Biochemist: The target is Doc toxin (death on curing protein) from Cyclobacteriaceae: MEVRFSEWAKICLKEIYDHYSEEASPEKATEIVNKIIDRAETLDNYPDRGRVEDDLISLGKGHRYLQEYHYKIIYKVDSEIVIVTDIFSNYQKPTKKPKRNK

The starting antibody Fv is: VH: QVQLVQSGAEVKKPGASVKVSCKGSGYDFDGNFLHWVRQAPGQRLEWIGEIVTGNRYIKYNQKFKGRVTLTVDISASTAYMELSSLRSEDTAVYYCARLWFENGVSFFDIWGQGTLVTVSS VL: DVVMTQSPLSLPVTPGEPASISCRSSQSLVNDSGNTYLNWYLQKPGQSPQLLIYGASNRFSGVPDRFSGSGSGTDFTLKISRVEAEDVGVYYCMQNLEPPYTFGQGTKVEIK

The predicted pose of the binder on its target:
Amino acid sequence: MEVRFSEWAKICLKEIYDHYSEEASPEKATEIVNKIIDRAETLDNYPDRGRVEDDLISLGKGHRYLQEYHYKIIYKVDSEIVIVTDIFSNYQKPTKKPKRNK
Amino acid sequence: QVQLVQSGAEVKKPGASVKVSCKGSGYDFDGNFLHWVRQAPGQRLEWIGEIVTGNRYIKYNQKFKGRVTLTVDISASTAYMELSSLRSEDTAVYYCARLWFENGVSFFDIWGQGTLVTVSS
Amino acid sequence: DVVMTQSPLSLPVTPGEPASISCRSSQSLVNDSGNTYLNWYLQKPGQSPQLLIYGASNRFSGVPDRFSGSGSGTDFTLKISRVEAEDVGVYYCMQNLEPPYTFGQGTKVEIK
């Protein structure tokens, strides 16, 4: 099964990279972003392994998540494709998720 | 200034491979999305694939999957696109382009100057 | 794949006159958050493409205000209020809502 990142999820990856590159180092930023990417790519064989994302039940699209560090990797399965729709910090307010994951 | 500078024109025979380079300068090269796009003579632009520089994110247009490989040399701030098993219809100008973001959307804000690859018998 | 269709494919213009280019997509380019994934590029003779408009209607930095974009859903328009000699080239619309990213055929604008 193919794993894709939405354009919004790519913005999130860029912001995460920039944050850690500035706050720590480019090497640390690369490590963290690669852990997120590798974690998401495991969904190619195990698309149902994530927990149901309770904050997005109102969207009715079957969003699930994997945890990596303090980030939720939010995704949905659409036919034969896993779409990562958001990479959400656990420190962000839950009410922001519905807009980000449409 | 932000720039993407590509390697020079190439002439190849069918069945060969070509490797085009794209060197970034004037910005933090690492952790950015870099895309490859080609344009055959008189044709529209065609998307090849994308890579995050320095990271393991790589996606290909399925049309090219199996023949294209995207890589990065971070220490040289240089990305590479290798296309194998060349055919005459692969004759095109190949561009690298930086993906940038504003207002929840994305676009190619900086393009390399293009690399002409000619595949002829 | 999302098909992008431009019209006209050739557009001879007189300097100082307006120009209008149409782009239609085979499916909506609007995501659930209301963002539109339609961009316009200009490829001047012998040059790489350059960004003019992103998100259907936002002028990119440094692009003159004679360029404007409009539309939503599947129908989009690029307008040049007064064409200048430096505006000659091929204009492409592009979608990046769904991979593979796809471009229109191009509209060649030239001075008549």

Structural biologist: All structures and binding outcomes here are computed predictions, and none has been measured.

Biochemist: Numbering each chain sequentially, what does heavy F33->Q + heavy Y57->K do?

Structural biologist: Heavy F33 in CDR-H1 rests against target K10, and heavy Y57 in CDR-H2 against target F5 and I37. The pair is expected to hurt badly, and no reliable pose emerges. Lost aromatic packing may be why, though neither edit can be singled out.

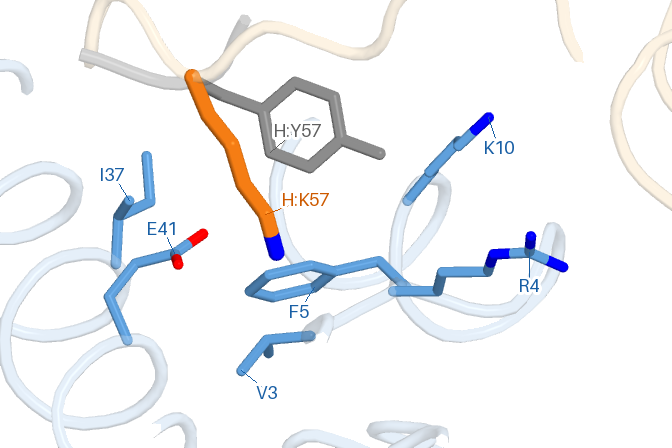
Heavy Y57->K overlaid on the earlier pose near target F5 and I37, with the old side chain gray, the new orange and target residues blue. Only one of the repeated predictions is pictured each time, with dashes for its possible hydrogen bonds; the description keeps to bonds found in a majority of the models.

Biochemist: And heavy F33->M + heavy R56->Y?

Structural biologist: Heavy F33 touches target K10, while heavy R56 in CDR-H2 forms a salt bridge with target D38 and a backbone hydrogen bond to N34. This is expected to hurt greatly. The pose is uncertain, but losing the ring, the charge pair or both could explain it.

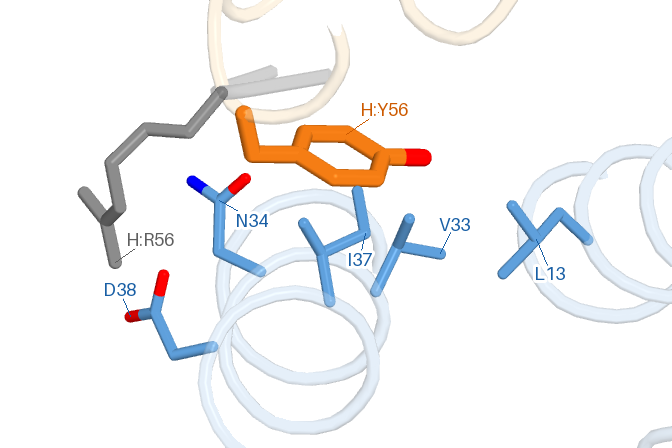
Heavy R56->Y overlaid on the earlier pose near target N34 and D38.

Biochemist: What about heavy Y57->I alone?

Structural biologist: Replacing the ring that lies against target F5 and I37 is expected to hurt severely. No dependable pose remains. Isoleucine is hydrophobic too, so tyrosine's shape or reach probably matters.

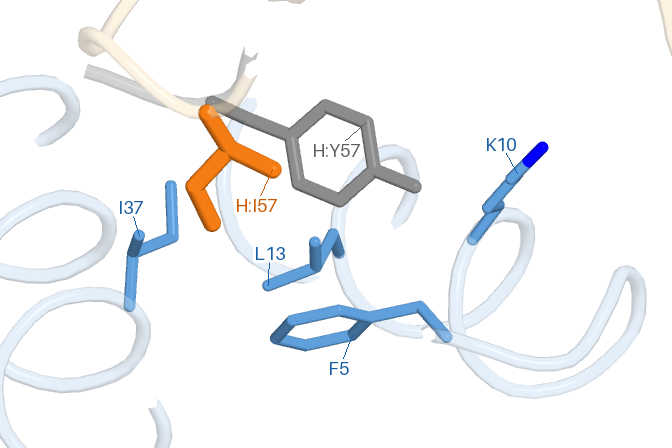
Heavy Y57->I overlaid on the earlier pose near target F5 and I37.

Biochemist: How does heavy N55->D fare?

Structural biologist: This CDR-H2 asparagine sits against target V33 and N34. Aspartate is expected to hurt a great deal. There is no trustworthy pose, but a charge may be costly beside this partly nonpolar stretch of helix.

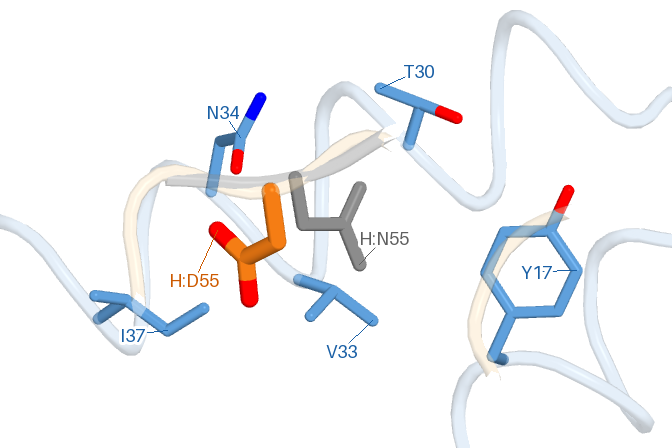
Heavy N55->D overlaid on the earlier pose near target V33 and N34.

Biochemist: And heavy K59->L?

Structural biologist: The CDR-H2 lysine hydrogen-bonds to the backbone of target V3 and pairs with target E41. Leucine is expected to help, making this candidate the current lead. It lies against target E2 and R4, and that packing may outweigh polar contacts that compete with water.

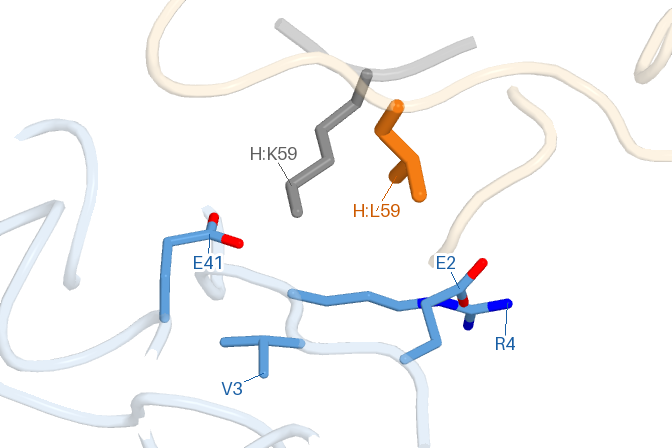
Heavy K59->L beside target E2, V3, R4 and E41.

Biochemist: What about light D32->Q + light P99->Y?

Structural biologist: Light D32 in CDR-L1 forms a salt bridge with target K61 and touches K102; light P99 in CDR-L3 meets target R4. Little change is expected, so neither edit is kept. Glutamine retains only target K102, while tyrosine keeps R4 and hydrogen-bonds to target K10 and the F5 backbone. Heavy D28 also reaches target Y17. These gains may offset the lost bridge.

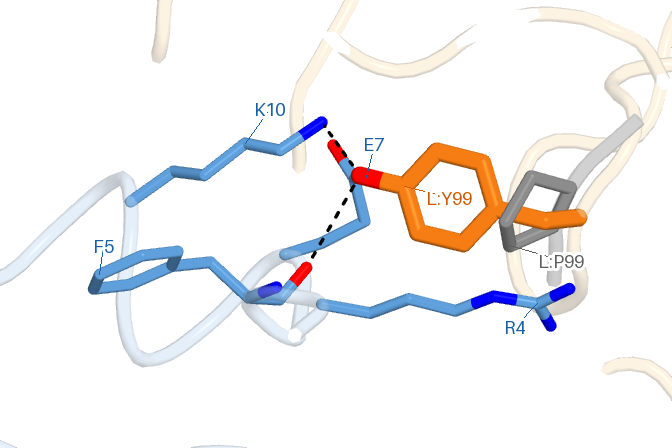
Light P99->Y beside target R4, F5 and K10.

Biochemist: And light S33->Y?

Structural biologist: This CDR-L1 serine hydrogen-bonds to the backbone of target K99. The edit is expected to be neutral, and the current lead stands. Tyrosine meets target W8 and hydrogen-bonds to D86, and the heavy G54 backbone bonds to target N34, apparently an even trade.

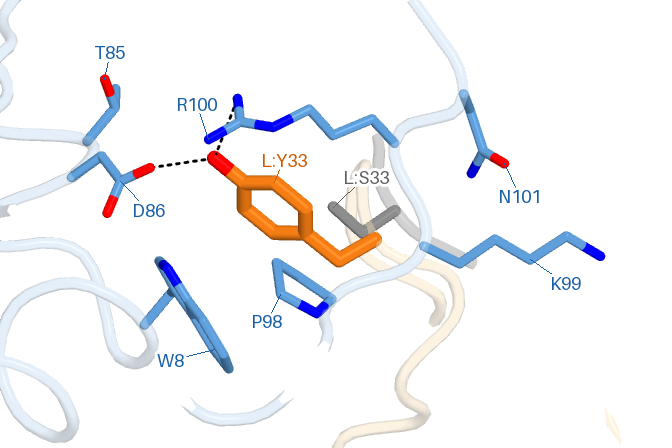
Light S33->Y beside target W8, D86 and K99.

Biochemist: How about heavy F33->Y + heavy R56->Y?

Structural biologist: The phenylalanine touches target K10; the arginine touches target N34 and pairs with D38. Together the edits are expected to hurt heavily. Heavy Y33 keeps target K10 and bonds to its backbone, and heavy Y56 covers target V33, N34 and I37. However, the salt bridge disappears, and heavy L59 loses target E2. Both candidates lacking the arginine fare poorly, suggesting its charge matters, though neither isolates it.

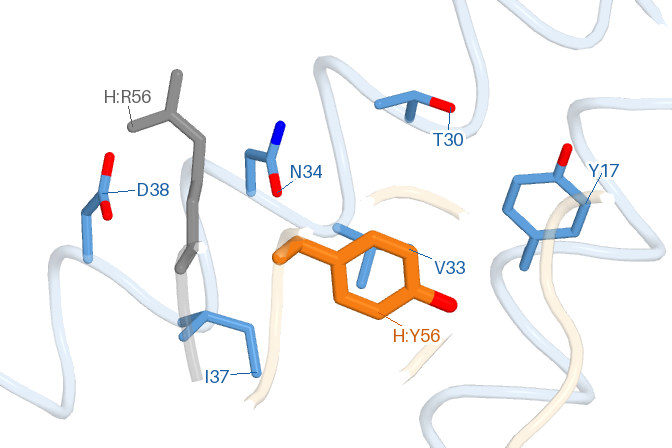
Heavy R56->Y beside target V33, N34, I37 and D38.

Biochemist: What does heavy V52->L do?

Structural biologist: This CDR-H2 valine only grazes target I37. The edit is expected to help, and joins heavy L59 in the current lead. Leucine just brushes target V33 and I37, but heavy N55 gains contacts with target V33 and the T30 backbone, and the heavy R56 backbone bonds to target N34. Although heavy L59 loses target E2, the extra bulk may seat the loop better.

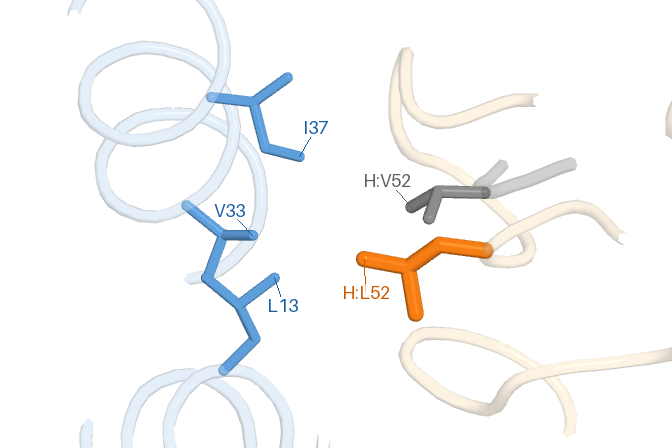
Heavy V52->L beside target L13, V33 and I37.

Biochemist: And light P99->L?

Structural biologist: Proline now touches target R4 and bonds to it through its own backbone. No real change is expected, so proline stays. Leucine keeps the packing without the hydrogen bond, and light D32 stops packing against target K61, suggesting both losses are minor.

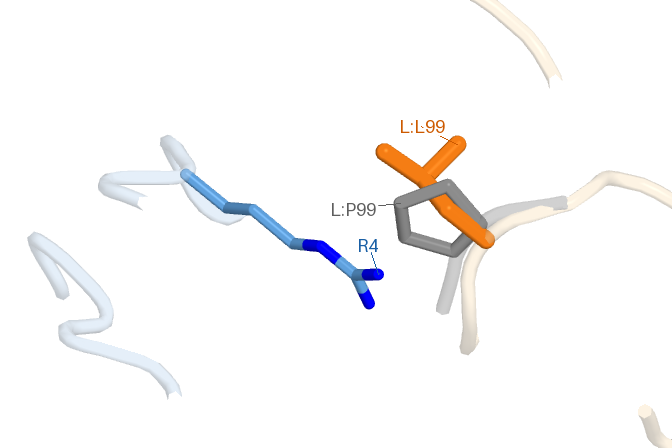
Light P99->L beside target R4.

Biochemist: What about heavy L99->F?

Structural biologist: This CDR-H3 leucine skims target E7 and K10. Phenylalanine is expected to make little difference and is not retained. It presses against target K10 and I11, but neighbours lose contacts: heavy N32 with target K14, heavy F101 with K10, and light Y101 with E7. The changes probably cancel.

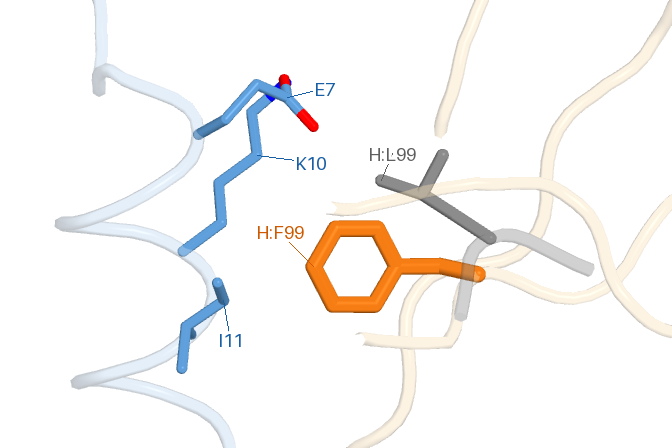
Heavy L99->F beside target E7, K10 and I11.

Biochemist: And light N35->Q?

Structural biologist: This CDR-L1 asparagine has no lasting contact with the target. Glutamine is expected neither to help nor hurt, leaving the current lead unchanged. It hydrogen-bonds to target N101, near the chain's end, where mobility may limit a bond's value.

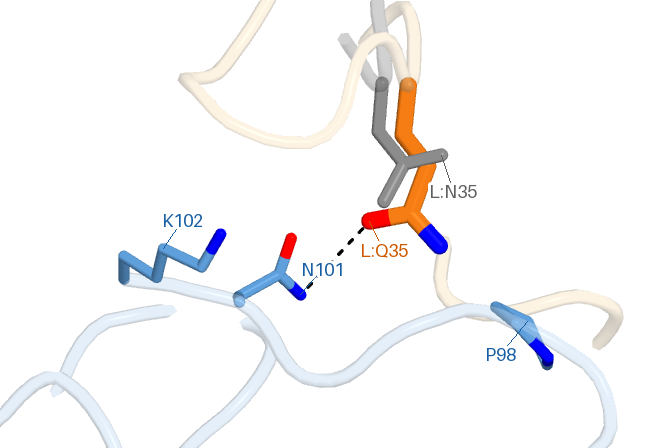
Light N35->Q beside target P98, N101 and K102.

Biochemist: How does light S33->A compare?

Structural biologist: In the current lead, serine only brushes target K99 through K102. Binding is expected to stay about level, so serine remains. Alanine grazes most of the same residues, suggesting the hydroxyl contributes little.

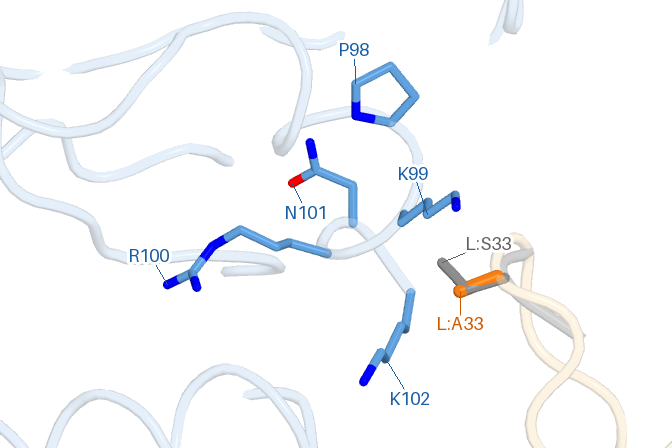
Light S33->A beside target K99, N101 and K102.

Biochemist: And heavy D30->T?

Structural biologist: This CDR-H1 aspartate scarcely reaches target Y17. The expected effect is negligible, and the edit is dropped. Threonine settles against Y17, while heavy R56, Y57 and L59 add contacts with target D38, F5 and E2, respectively. The contacts don't explain the flat result.

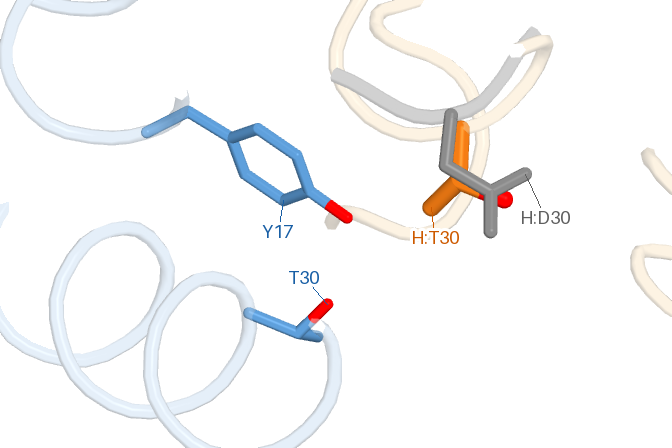
Heavy D30->T beside target Y17 and T30.

Biochemist: What about heavy L99->E?

Structural biologist: Leucine lightly touches target E7 and K10. Glutamate is expected to hurt, so leucine stays. The new acid forms a salt bridge with target K10, but both it and heavy E50 sit close to target E7. Repulsion probably outweighs that bridge and another gained between light E98 and target R4, which fits uncharged phenylalanine being tolerated.

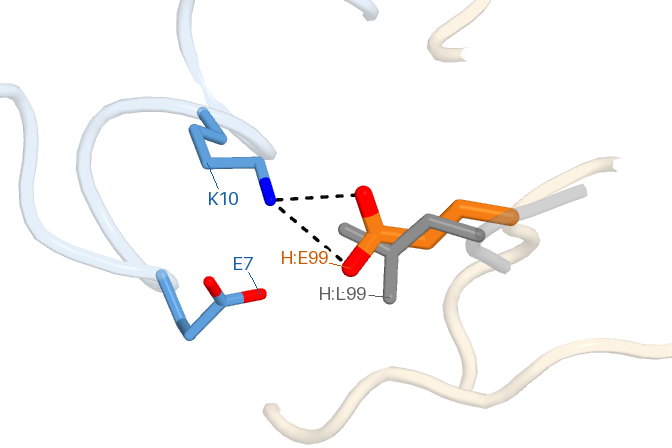
Heavy L99->E beside target E7 and K10.

Biochemist: And heavy N55->L + heavy L59->K?

Structural biologist: Heavy N55 touches target V33 and hydrogen-bonds to N34 and the T30 backbone; heavy L59 now only grazes target E2 and R4. This candidate is expected to help and becomes the current lead. Heavy L55 nestles against target Y17, T30, V33 and N34, while heavy K59 regains its bonds to target V3 and E41. Leucine plausibly suits the partly nonpolar patch where aspartate fares poorly, but the two edits' contributions cannot be separated.

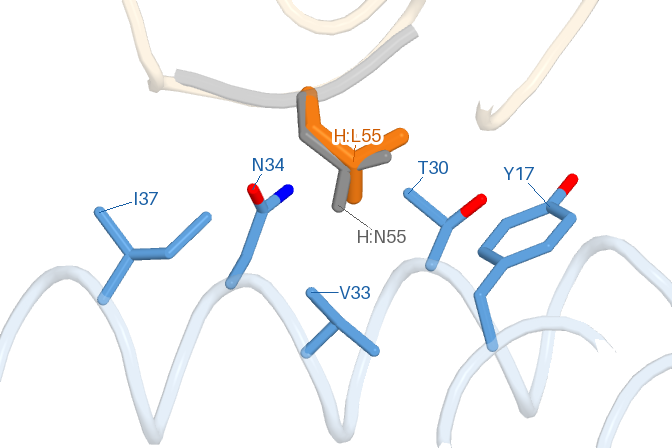
Heavy N55->L beside target Y17, T30, V33 and N34.

Biochemist: Which candidate is best overall?

Structural biologist: That one, predicted to bind far better than the start. With lysine restored, it differs only by heavy V52->L + heavy N55->L: VH: QVQLVQSGAEVKKPGASVKVSCKGSGYDFDGNFLHWVRQAPGQRLEWIGEILTGLRYIKYNQKFKGRVTLTVDISASTAYMELSSLRSEDTAVYYCARLWFENGVSFFDIWGQGTLVTVSS VL: DVVMTQSPLSLPVTPGEPASISCRSSQSLVNDSGNTYLNWYLQKPGQSPQLLIYGASNRFSGVPDRFSGSGSGTDFTLKISRVEAEDVGVYYCMQNLEPPYTFGQGTKVEIK

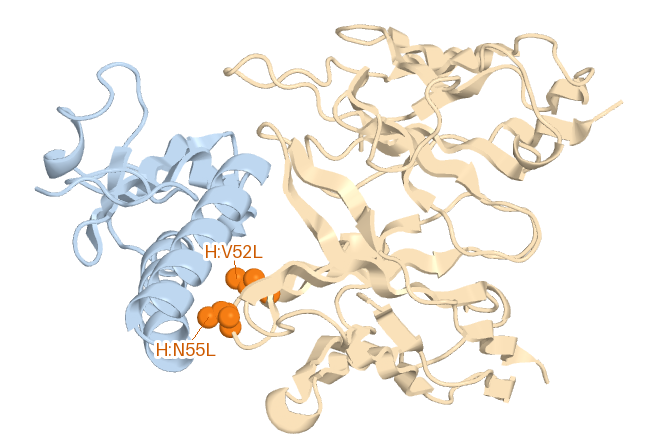
The final complex, with the target pale blue, the binder pale orange and the changed side chains, heavy L52 and L55, as orange spheres.

Biochemist: So what does this target want from a binder?

Structural biologist: The predictions favor a CDR-H2 combining nonpolar packing with positive charge: leucines at heavy 52 and 55 near target V33, arginine at heavy 56 facing target D38, and tyrosine at heavy 57 against target F5. Heavy 59 accepts leucine or a lysine paired with target E41.

The modelled interface also holds the target helix bearing E7, K10, I11 and K14. Aromatic heavy F33, W100 and F101 and light Y37 supply packing, heavy E50 a salt bridge, and heavy N32, heavy S106 and light Y101 hydrogen bonds, though no candidate tests these individually.

The predictions disfavor acids at heavy 55 or 99, losing the heavy Y57 ring, and replacing heavy F33 and R56 together. Extra contacts from the light-chain loops bring little expected benefit.